Antibody mutations against a family 25 carbohydrate binding module

The target is a carbohydrate binding module family 25 domain-containing protein from Halobacteroidaceae, possibly just one domain of it. Its site spans several strands and the adjoining loops, and mixes hydrophobic, polar and charged residues.

Target sequence: MDDAKIEVKPTPITAGEKVTISYNGILAESGAEKVYLHAGIGFNDEWRDVTSIQMKKEDAEKWQAQLKVNTTDRFNFCFKDSAENWDNNQGSNWSFEVHDGQQYN

Starting antibody Fv: VH: QVQLVQSGAEVKKPGSSVKVSCKASGYTLSSYGISWVRQAPGQGLEWMGRILLYISMTNYAQKFQGRVTITADKSTSTAYMELSSLRSEDTAVYYCARIFTVTPKSQSLDYWGQGTTVTVSS VL: QSVLTQPPSASGTPGQRVTISCSGSSSLIGRSSVNWYQQLPGTAPKLLIYDNNKRARGVPDRFSGSKSGTSASLAISGLQSEDEADYYCAAFDFDLTVWVFGGGIKLTVL

A model of the two together, with the target as the first chain:
Amino acid sequence: MDDAKIEVKPTPITAGEKVTISYNGILAESGAEKVYLHAGIGFNDEWRDVTSIQMKKEDAEKWQAQLKVNTTDRFNFCFKDSAENWDNNQGSNWSFEVHDGQQYN
Amino acid sequence: QVQLVQSGAEVKKPGSSVKVSCKASGYTLSSYGISWVRQAPGQGLEWMGRILLYISMTNYAQKFQGRVTITADKSTSTAYMELSSLRSEDTAVYYCARIFTVTPKSQSLDYWGQGTTVTVSS
Amino acid sequence: QSVLTQPPSASGTPGQRVTISCSGSSSLIGRSSVNWYQQLPGTAPKLLIYDNNKRARGVPDRFSGSKSGTSASLAISGLQSEDEADYYCAAFDFDLTVWVFGGGIKLTVL
């Protein structure tokens, strides 16, 4: 459901390290003037600390945001534009595990 | 039980800075953001800014941009708000409050600190 | 600039129902959840209603909230003397990334 519309790099997401989220779904295809990464943490049906992060337009159909996720709670997101249109992956959103960044040396 | 306990009252001179602390207990500080709200004597509530810890994001009200700095120390479960270049109109009670969200369109402030009175006088 | 407008005061007698209003723009109230906060004299504000009509933990069911169009309402049934307080509506403006508070309404119980 979410495999053609977004890209998350790198995966898995490591807490405290940069991750890039790219979007080329229906809002981009429809020519939205602004696209926001709408994100929160926790259970996919009960998000905490919800915020909108304005994405940068990289080309005609591709939007990107870069951020660091600093918790090992699940990271959840969907997208919206400035006209209150939403792309929430047909109700499922996108949800990723965040690893603690520990490595055995 | 969730509690936010703030530092004590302060008297400051114009041009100085104040740093108010907000110690969280009964939950993990990094799992919830913190907003700061002030209330001048006889006045309403005025939002100053917030910190979201899971992405290290801060946002400030335009009025305070450049004078306010909001930080947090995960190891001590404490959030801080520092206001610089104080003026007499900054005399107010300063509150910290925990950000609570349920849906993509819902944000609320579900637990509040007791408030810190800051008096700016010459 | 986003604004939430409340009447400055209201009054009622014990046992009666009072309704407190809050109005704003379609870009704020129409797009965002409305909260209500109660502030008893000399105390910190307390979350009363969130997400337009949901009661916060420990809030009696005689408090109820609603939203329609560009207006939100807080209703208090069975008014009690301890309900004498300031009441603030609030909403988060997602376009400006700012919390907006109404000016507050002082409820007097006579």
């Amino acid at each position: 459901m979410d495999d053609a519309k977004i890209e998350v790099k790198p995966t898995p997401i490591t807490a405290g390290e940069k991750v890039t989220i790219s979007y080329n779904g229906i809002l981009a295809e429809s020519g939205a003037e602004k696209v926001y990464l709408h994100a929160g943490i926790g259970f996919n049906d009960e998000w905490r600390d919800v915020t909108s992060i304005q994405m940068k337009k990289e080309d005609a159909e591709k939007w990107q945001a870069q951020l660091k996720v600093n918790t090992t709670d699940r990271f959840n997101f969907c997208f919206k534009d400035s006209a209150e249109n939403w792309d929430n992956n047909q109700g499922s959103n996108w949800s990723f595990e965040v690893h603690d960044g520990q490595q055995y040396n | 039980q969730v509690q936010l306990v703030q530092s004590g009252a302060e008297v400051k001179k114009p041009g100085s800075s104040v740093k108010v602390s907000c110690k969280a207990s009964g939950y993990t500080l990094s799992s919830y953001g913190i907003s700061w709200v002030r209330q001048a004597p006889g006045q309403g509530l005025e939002w100053m800014g917030r910190i979201l810890l899971y992405i290290s994001m801060t946002n400030y009200a335009q009025k305070f941009q450049g004078r306010v700095t909001i930080t947090a120390d995960k190891s001590t479960s404490t959030a801080y708000m520092e206001l610089s270049s104080l003026r007499s109109e900054d005399t107010a009670v300063y509150y910290c409050a925990r950000i609570f969200t349920v849906t993509p369109k819902s944000q609320s402030l579900d637990y509040w600190g007791q408030g810190t009175t800051v008096t700016v006088s010459s | 600039q986003s604004v939430l407008t409340q009447p400055p005061s209201a009054s009622g007698t014990p046992g009666q129902r009072v309704t407190i209003s809050c109005s704003g723009s379609s870009s704020l109230i129409g797009r965002s959840s409305v909260n209500w906060y109660q502030q008893l004299p000399g105390t910190a504000p307390k979350l009363l209603i969130y997400d337009n009509n949901k009661r916060a933990r420990g809030v009696p069911d005689r408090f109820s909230g609603s939203k329609s169009g560009t207006s939100a309402s807080l209703a208090i049934s069975g008014l009690q003397s301890e309900d004498e307080a300031d009441y603030y509506c609030a909403a988060f403006d997602f376009d400006l990334t700012v919390w907006v508070f109404g000016g507050g309404i002082k409820l007097t119980v006579l």

All structures and binding outcomes here are computed, and none has been measured. HC and LC mark the antibody's heavy and light chains, each numbered sequentially rather than by an antibody scheme. Each mutant is made from and compared with the parent, the best design so far.

1. Q: HC T101, in CDR-H3, hydrogen-bonds to the backbone of target D49 and V50 and rests against V50. What does HC T101V do?
A: It is predicted to be harmful and is dropped. No reliable binding pose emerges. Valine has nearly threonine's shape but lacks the hydroxyl, so lost hydrogen bonding is the likely cause.

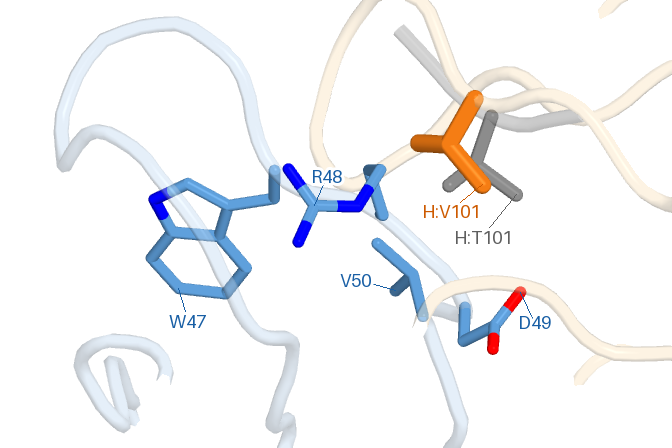
HC T101V is shown with the old side chain in gray, the new one in orange and target W47, R48, D49 and V50 in blue. In every panel, a dashed line is a polar contact in that particular model; a bond that most other predictions lack is treated as absent in the text.

2. Q: In CDR-H2, HC L52 lies against target D49 and T51, and HC I55 against target L67. How does HC L52H + HC I55E fare?
A: This mutant is a poorer predicted binder, so the parent stays. Its placement on the target is uncertain. Polar replacements may spoil the packing of the two aliphatic residues, though neither mutation can be blamed alone.

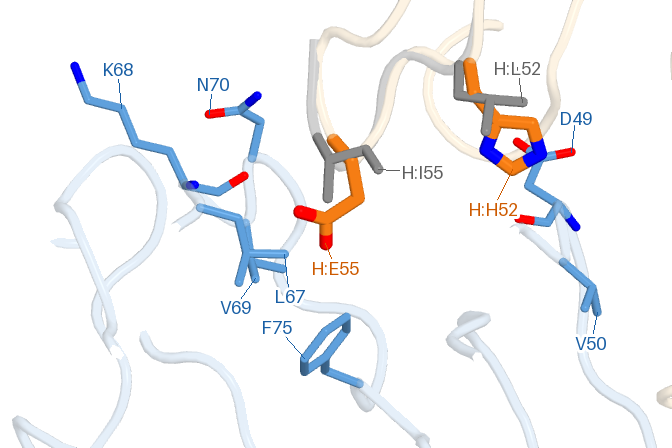
HC L52H + HC I55E is laid onto the parent's pose, near target D49, V50, L67 and N70.

3. Q: HC T101 bonds to the backbone of target D49 and V50, while LC T97, in CDR-L3, has no steady contact. What follows from HC T101S + LC T97N?
A: The pair is computed to be favorable, and this mutant becomes the parent. HC S101 keeps the bond to target D49. LC N97 hydrogen-bonds to target T51 and the backbone of target S52, and the backbone of LC F94 also gains a bond to that serine. These added bonds may explain the gain, but the two mutations' shares cannot be separated.

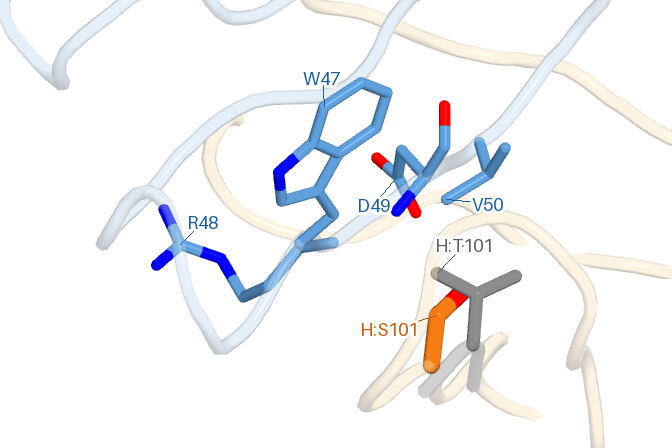
HC T101S is shown beside target W47, R48, D49 and V50.

4. Q: HC S31, in CDR-H1, hydrogen-bonds through its backbone to target R48. What is the effect of HC S31R?
A: It brings a predicted gain and is carried forward. Arginine retains the backbone bond and forms a salt bridge with target D73, which apparently outweighs the nearby positive charge of target R48.

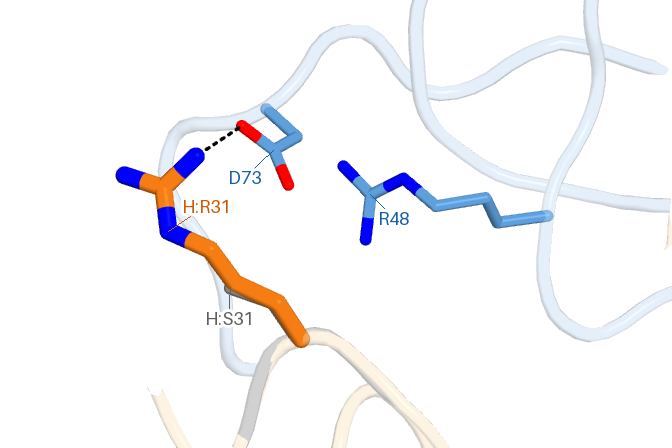
HC S31R is shown with target R48 and D73.

5. Q: LC F94, in CDR-L3, sits against target H38, V50 and T51, and its backbone bonds to target S52. What happens with LC F94L?
A: The mutant is expected to be a much weaker binder and is set aside. It cannot be placed with confidence. Leucine is still hydrophobic, but probably cannot cover this patch as a broad, flat ring does.

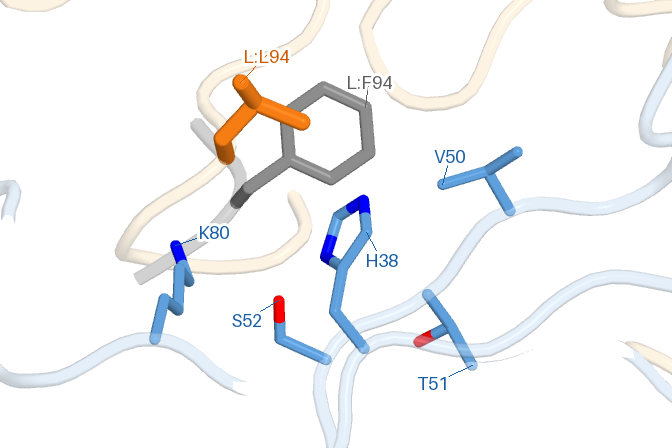
LC F94L is shown among target H38, V50, T51, S52 and K80.

6. Q: The backbone of HC G33, in CDR-H1, bonds to target D49, while HC M57, in CDR-H2, only grazes target T51, S52 and I53. How does HC G33N + HC M57L compare with the parent?
A: The predicted loss is large, and neither mutation is kept. There is no dependable pose to inspect. A side chain in place of glycine might crowd target D49, but the leucine could also contribute.

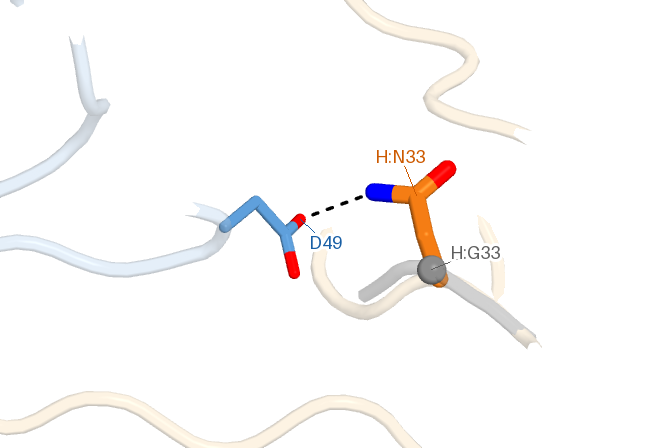
HC G33N is shown next to target D49.

7. Q: LC R31, in CDR-L1, lies against target E84 and forms a salt bridge with it. What does LC R31Q do?
A: It is computed to be strongly favorable and joins the parent. Glutamine gives up the salt bridge, stays against target E84 and hydrogen-bonds to target W86. Elsewhere, HC S101 gains contact with target V50, and HC V102 pairs backbone to backbone with target W47. The shorter, neutral amide may let the whole interface settle more closely.

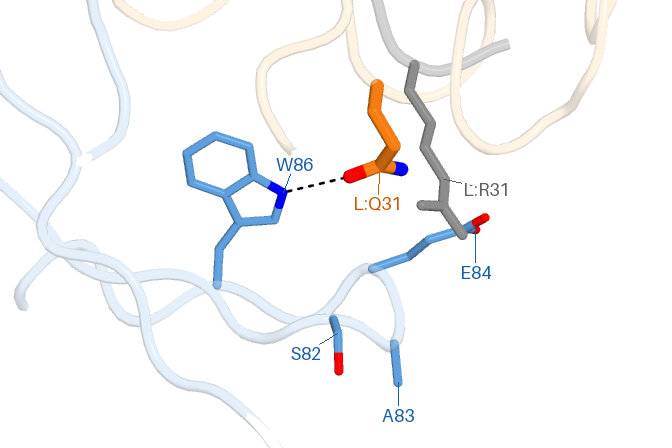
LC R31Q is shown with target S82, A83, E84 and W86.

8. Q: HC L52 rests on target D49 and T51. What comes of HC L52R?
A: This is a far poorer predicted binder, and leucine stays. No trustworthy pose is found. Although an aspartate is close by, the space probably cannot accommodate a long, charged side chain.

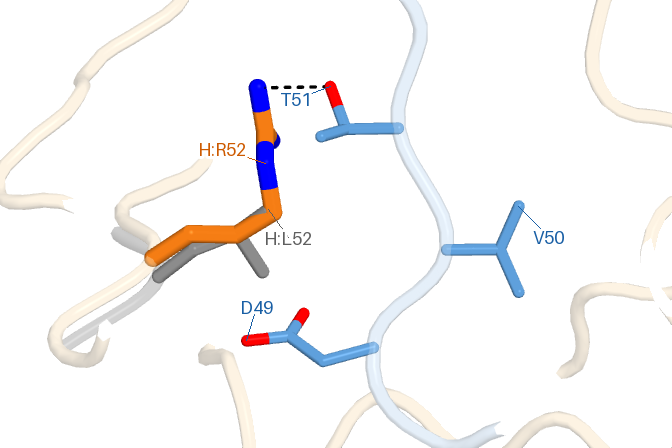
HC L52R is shown beside target D49, V50 and T51.

9. Q: With HC L52 still touching target D49 and T51, how does HC L52V fare?
A: It is computed to be unfavorable and is not kept. Valine reaches target D49 but no longer T51. Other contacts shift: HC Y54 trades its bond to the backbone of target D49 for one to that of target A39, and LC N97 loses its bond to target T51. Leucine's extra length seems to hold its neighbors in place.

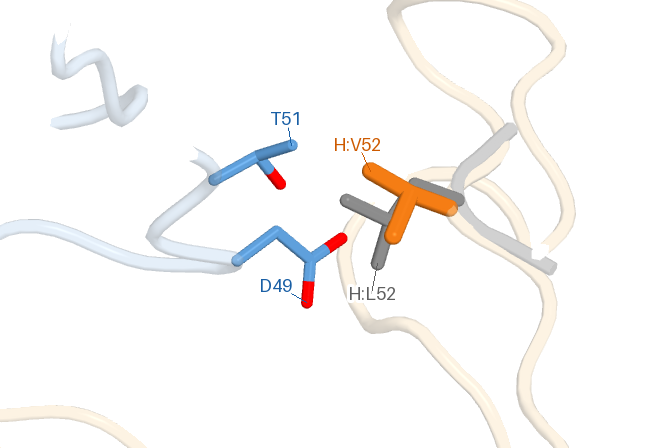
HC L52V is shown with target D49 and T51.

10. Q: HC R31 has a backbone bond to target R48 and a salt bridge with target D73, while HC I55 touches target I53 and L67. What does HC R31Q + HC I55L change?
A: The pair is predicted to be harmless but no improvement, so the parent stands. Glutamine keeps only the backbone bond, and leucine merely brushes the target. Relief of repulsion from target R48 may offset the lost contacts.

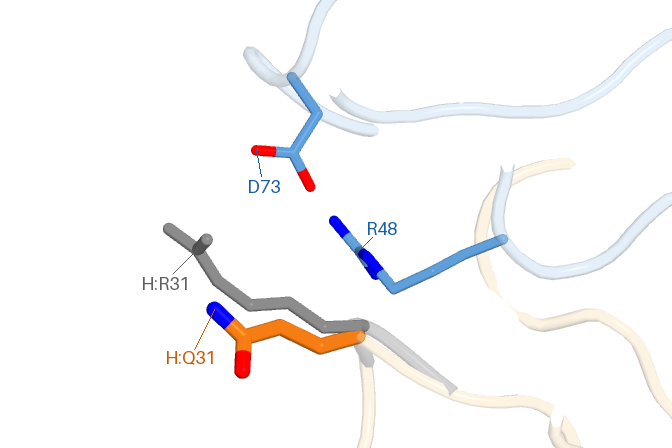
HC R31Q is shown near target R48 and D73.

11. Q: HC R50, in CDR-H2, hydrogen-bonds to target T51. What is the result of HC R50Q?
A: The result is a predicted loss, and arginine is retained. Glutamine makes no lasting contact with the target, probably because it is too short to reach.

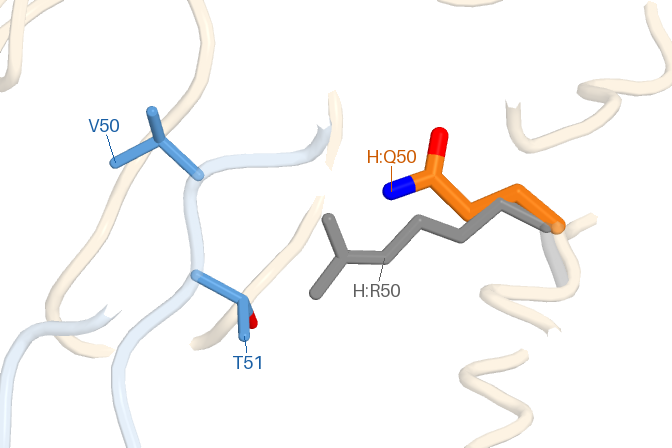
HC R50Q is shown with target V50 and T51.

12. Q: HC S101 now nestles against target R48 and V50. How does HC S101L turn out?
A: It is predicted to be very harmful and is discarded. Leucine touches target V50 but no longer R48, while HC R50 gains a bond to the backbone of target V50. Together with the valine mutant, this suggests that the position suits a small, polar side chain.

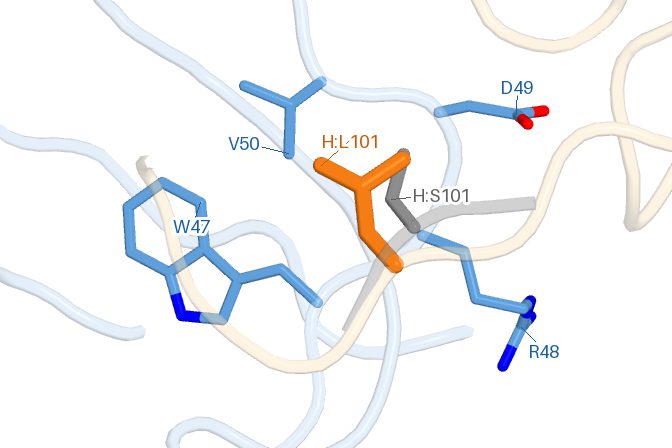
HC S101L is shown beside target W47, R48, D49 and V50.

13. Q: HC K105, in CDR-H3, leans on target W86. What does HC K105R do?
A: Predicted binding is about unchanged, and lysine stays. Arginine makes the same contact, although HC S101 loses touch with target V50. Either long, basic side chain seems able to lie against the tryptophan ring.

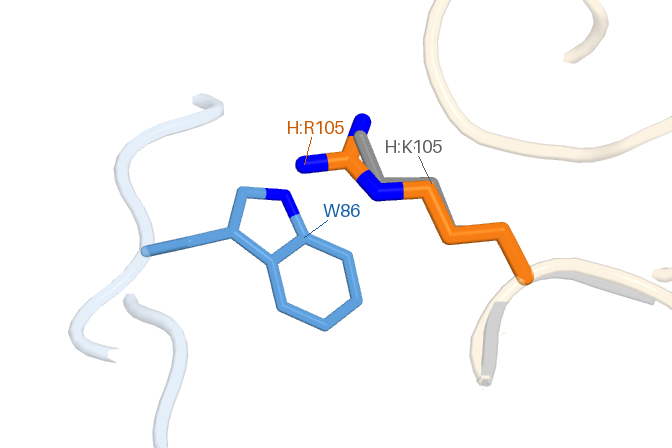
HC K105R is shown next to target W86.

14. Q: HC M57 contacts target T51, while LC Q31 touches target E84 and bonds to target W86. What happens with HC M57Q + LC Q31F?
A: The mutant is expected to be a weaker binder, so both mutations are dropped. HC Q57 hydrogen-bonds to target T51, and LC F31 stays against target E84 without the bond to target W86. That missing bond is a plausible cause, though neither mutation is tested alone.

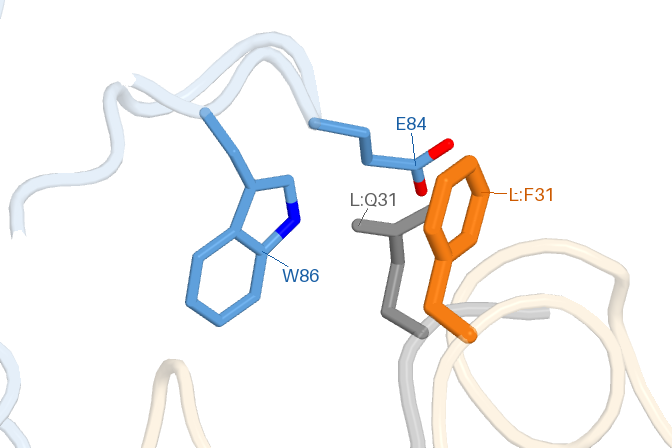
LC Q31F is shown with target E84 and W86.

15. Q: HC V102, in CDR-H3, shares a backbone-to-backbone hydrogen bond with target W47. How does HC V102Y fare?
A: It is computed to be unfavorable, and the parent is unchanged. The backbone bond survives, so the contacts do not explain the loss.

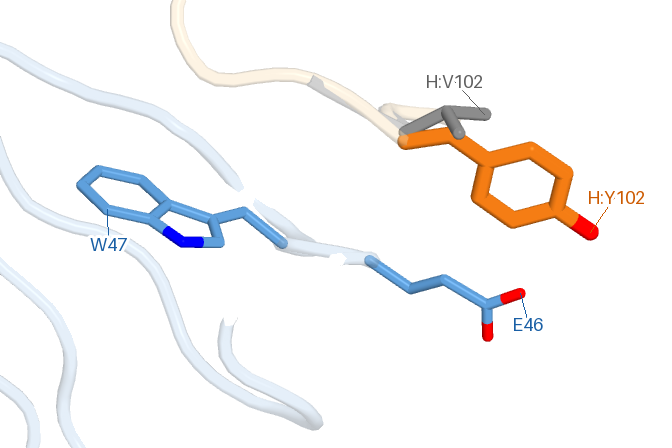
HC V102Y is shown beside target E46 and W47.

The best design overall is mutant 7, which carries HC S31R + HC T101S + LC R31Q + LC T97N. It is a far better predicted binder than the starting antibody, and its interface is modelled with confidence.

Final sequence: VH: QVQLVQSGAEVKKPGSSVKVSCKASGYTLSRYGISWVRQAPGQGLEWMGRILLYISMTNYAQKFQGRVTITADKSTSTAYMELSSLRSEDTAVYYCARIFSVTPKSQSLDYWGQGTTVTVSS VL: QSVLTQPPSASGTPGQRVTISCSGSSSLIGQSSVNWYQQLPGTAPKLLIYDNNKRARGVPDRFSGSKSGTSASLAISGLQSEDEADYYCAAFDFDLNVWVFGGGIKLTVL

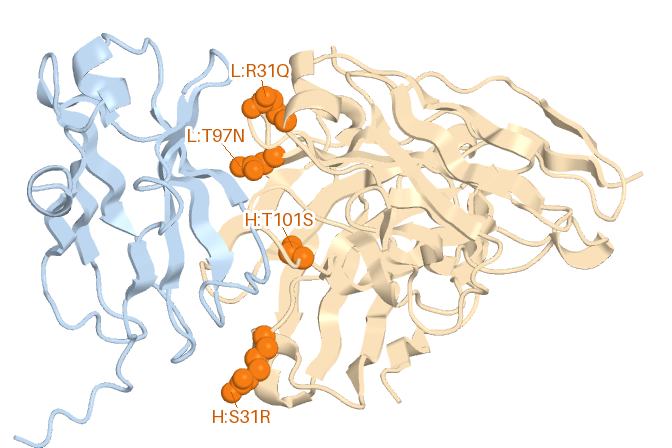
The final complex shows the target in pale blue, the antibody in pale orange and the side chains that differ from the start as orange spheres.

The predictions favor a binder that follows the target from W47 to S52 with hydrogen bonds, many involving backbone. HC R31, G33, V102 and Q107 supply some, while the long HC R50 and the amide of LC N97 reach target T51. Around these bonds, they favor leucine at HC 52, an aromatic ring at LC 94, a small polar residue at HC 101 and a neutral amide at LC 31 to reach target W86. HC Y54, never mutated here, lies against target I41, D49, T71 and F75.

Arginine is preferred to serine at HC 31, near target D73, though glutamine is tolerated there alongside HC I55L. HC 105 accepts lysine or arginine. The predictions argue against hydrophobic replacements at HC 101, tyrosine at HC 102, shorter side chains at HC 50, HC 52 or LC 94, and arginine at HC 52. On this target, fit and hydrogen bonding appear to be better guides than simply pairing opposite charges.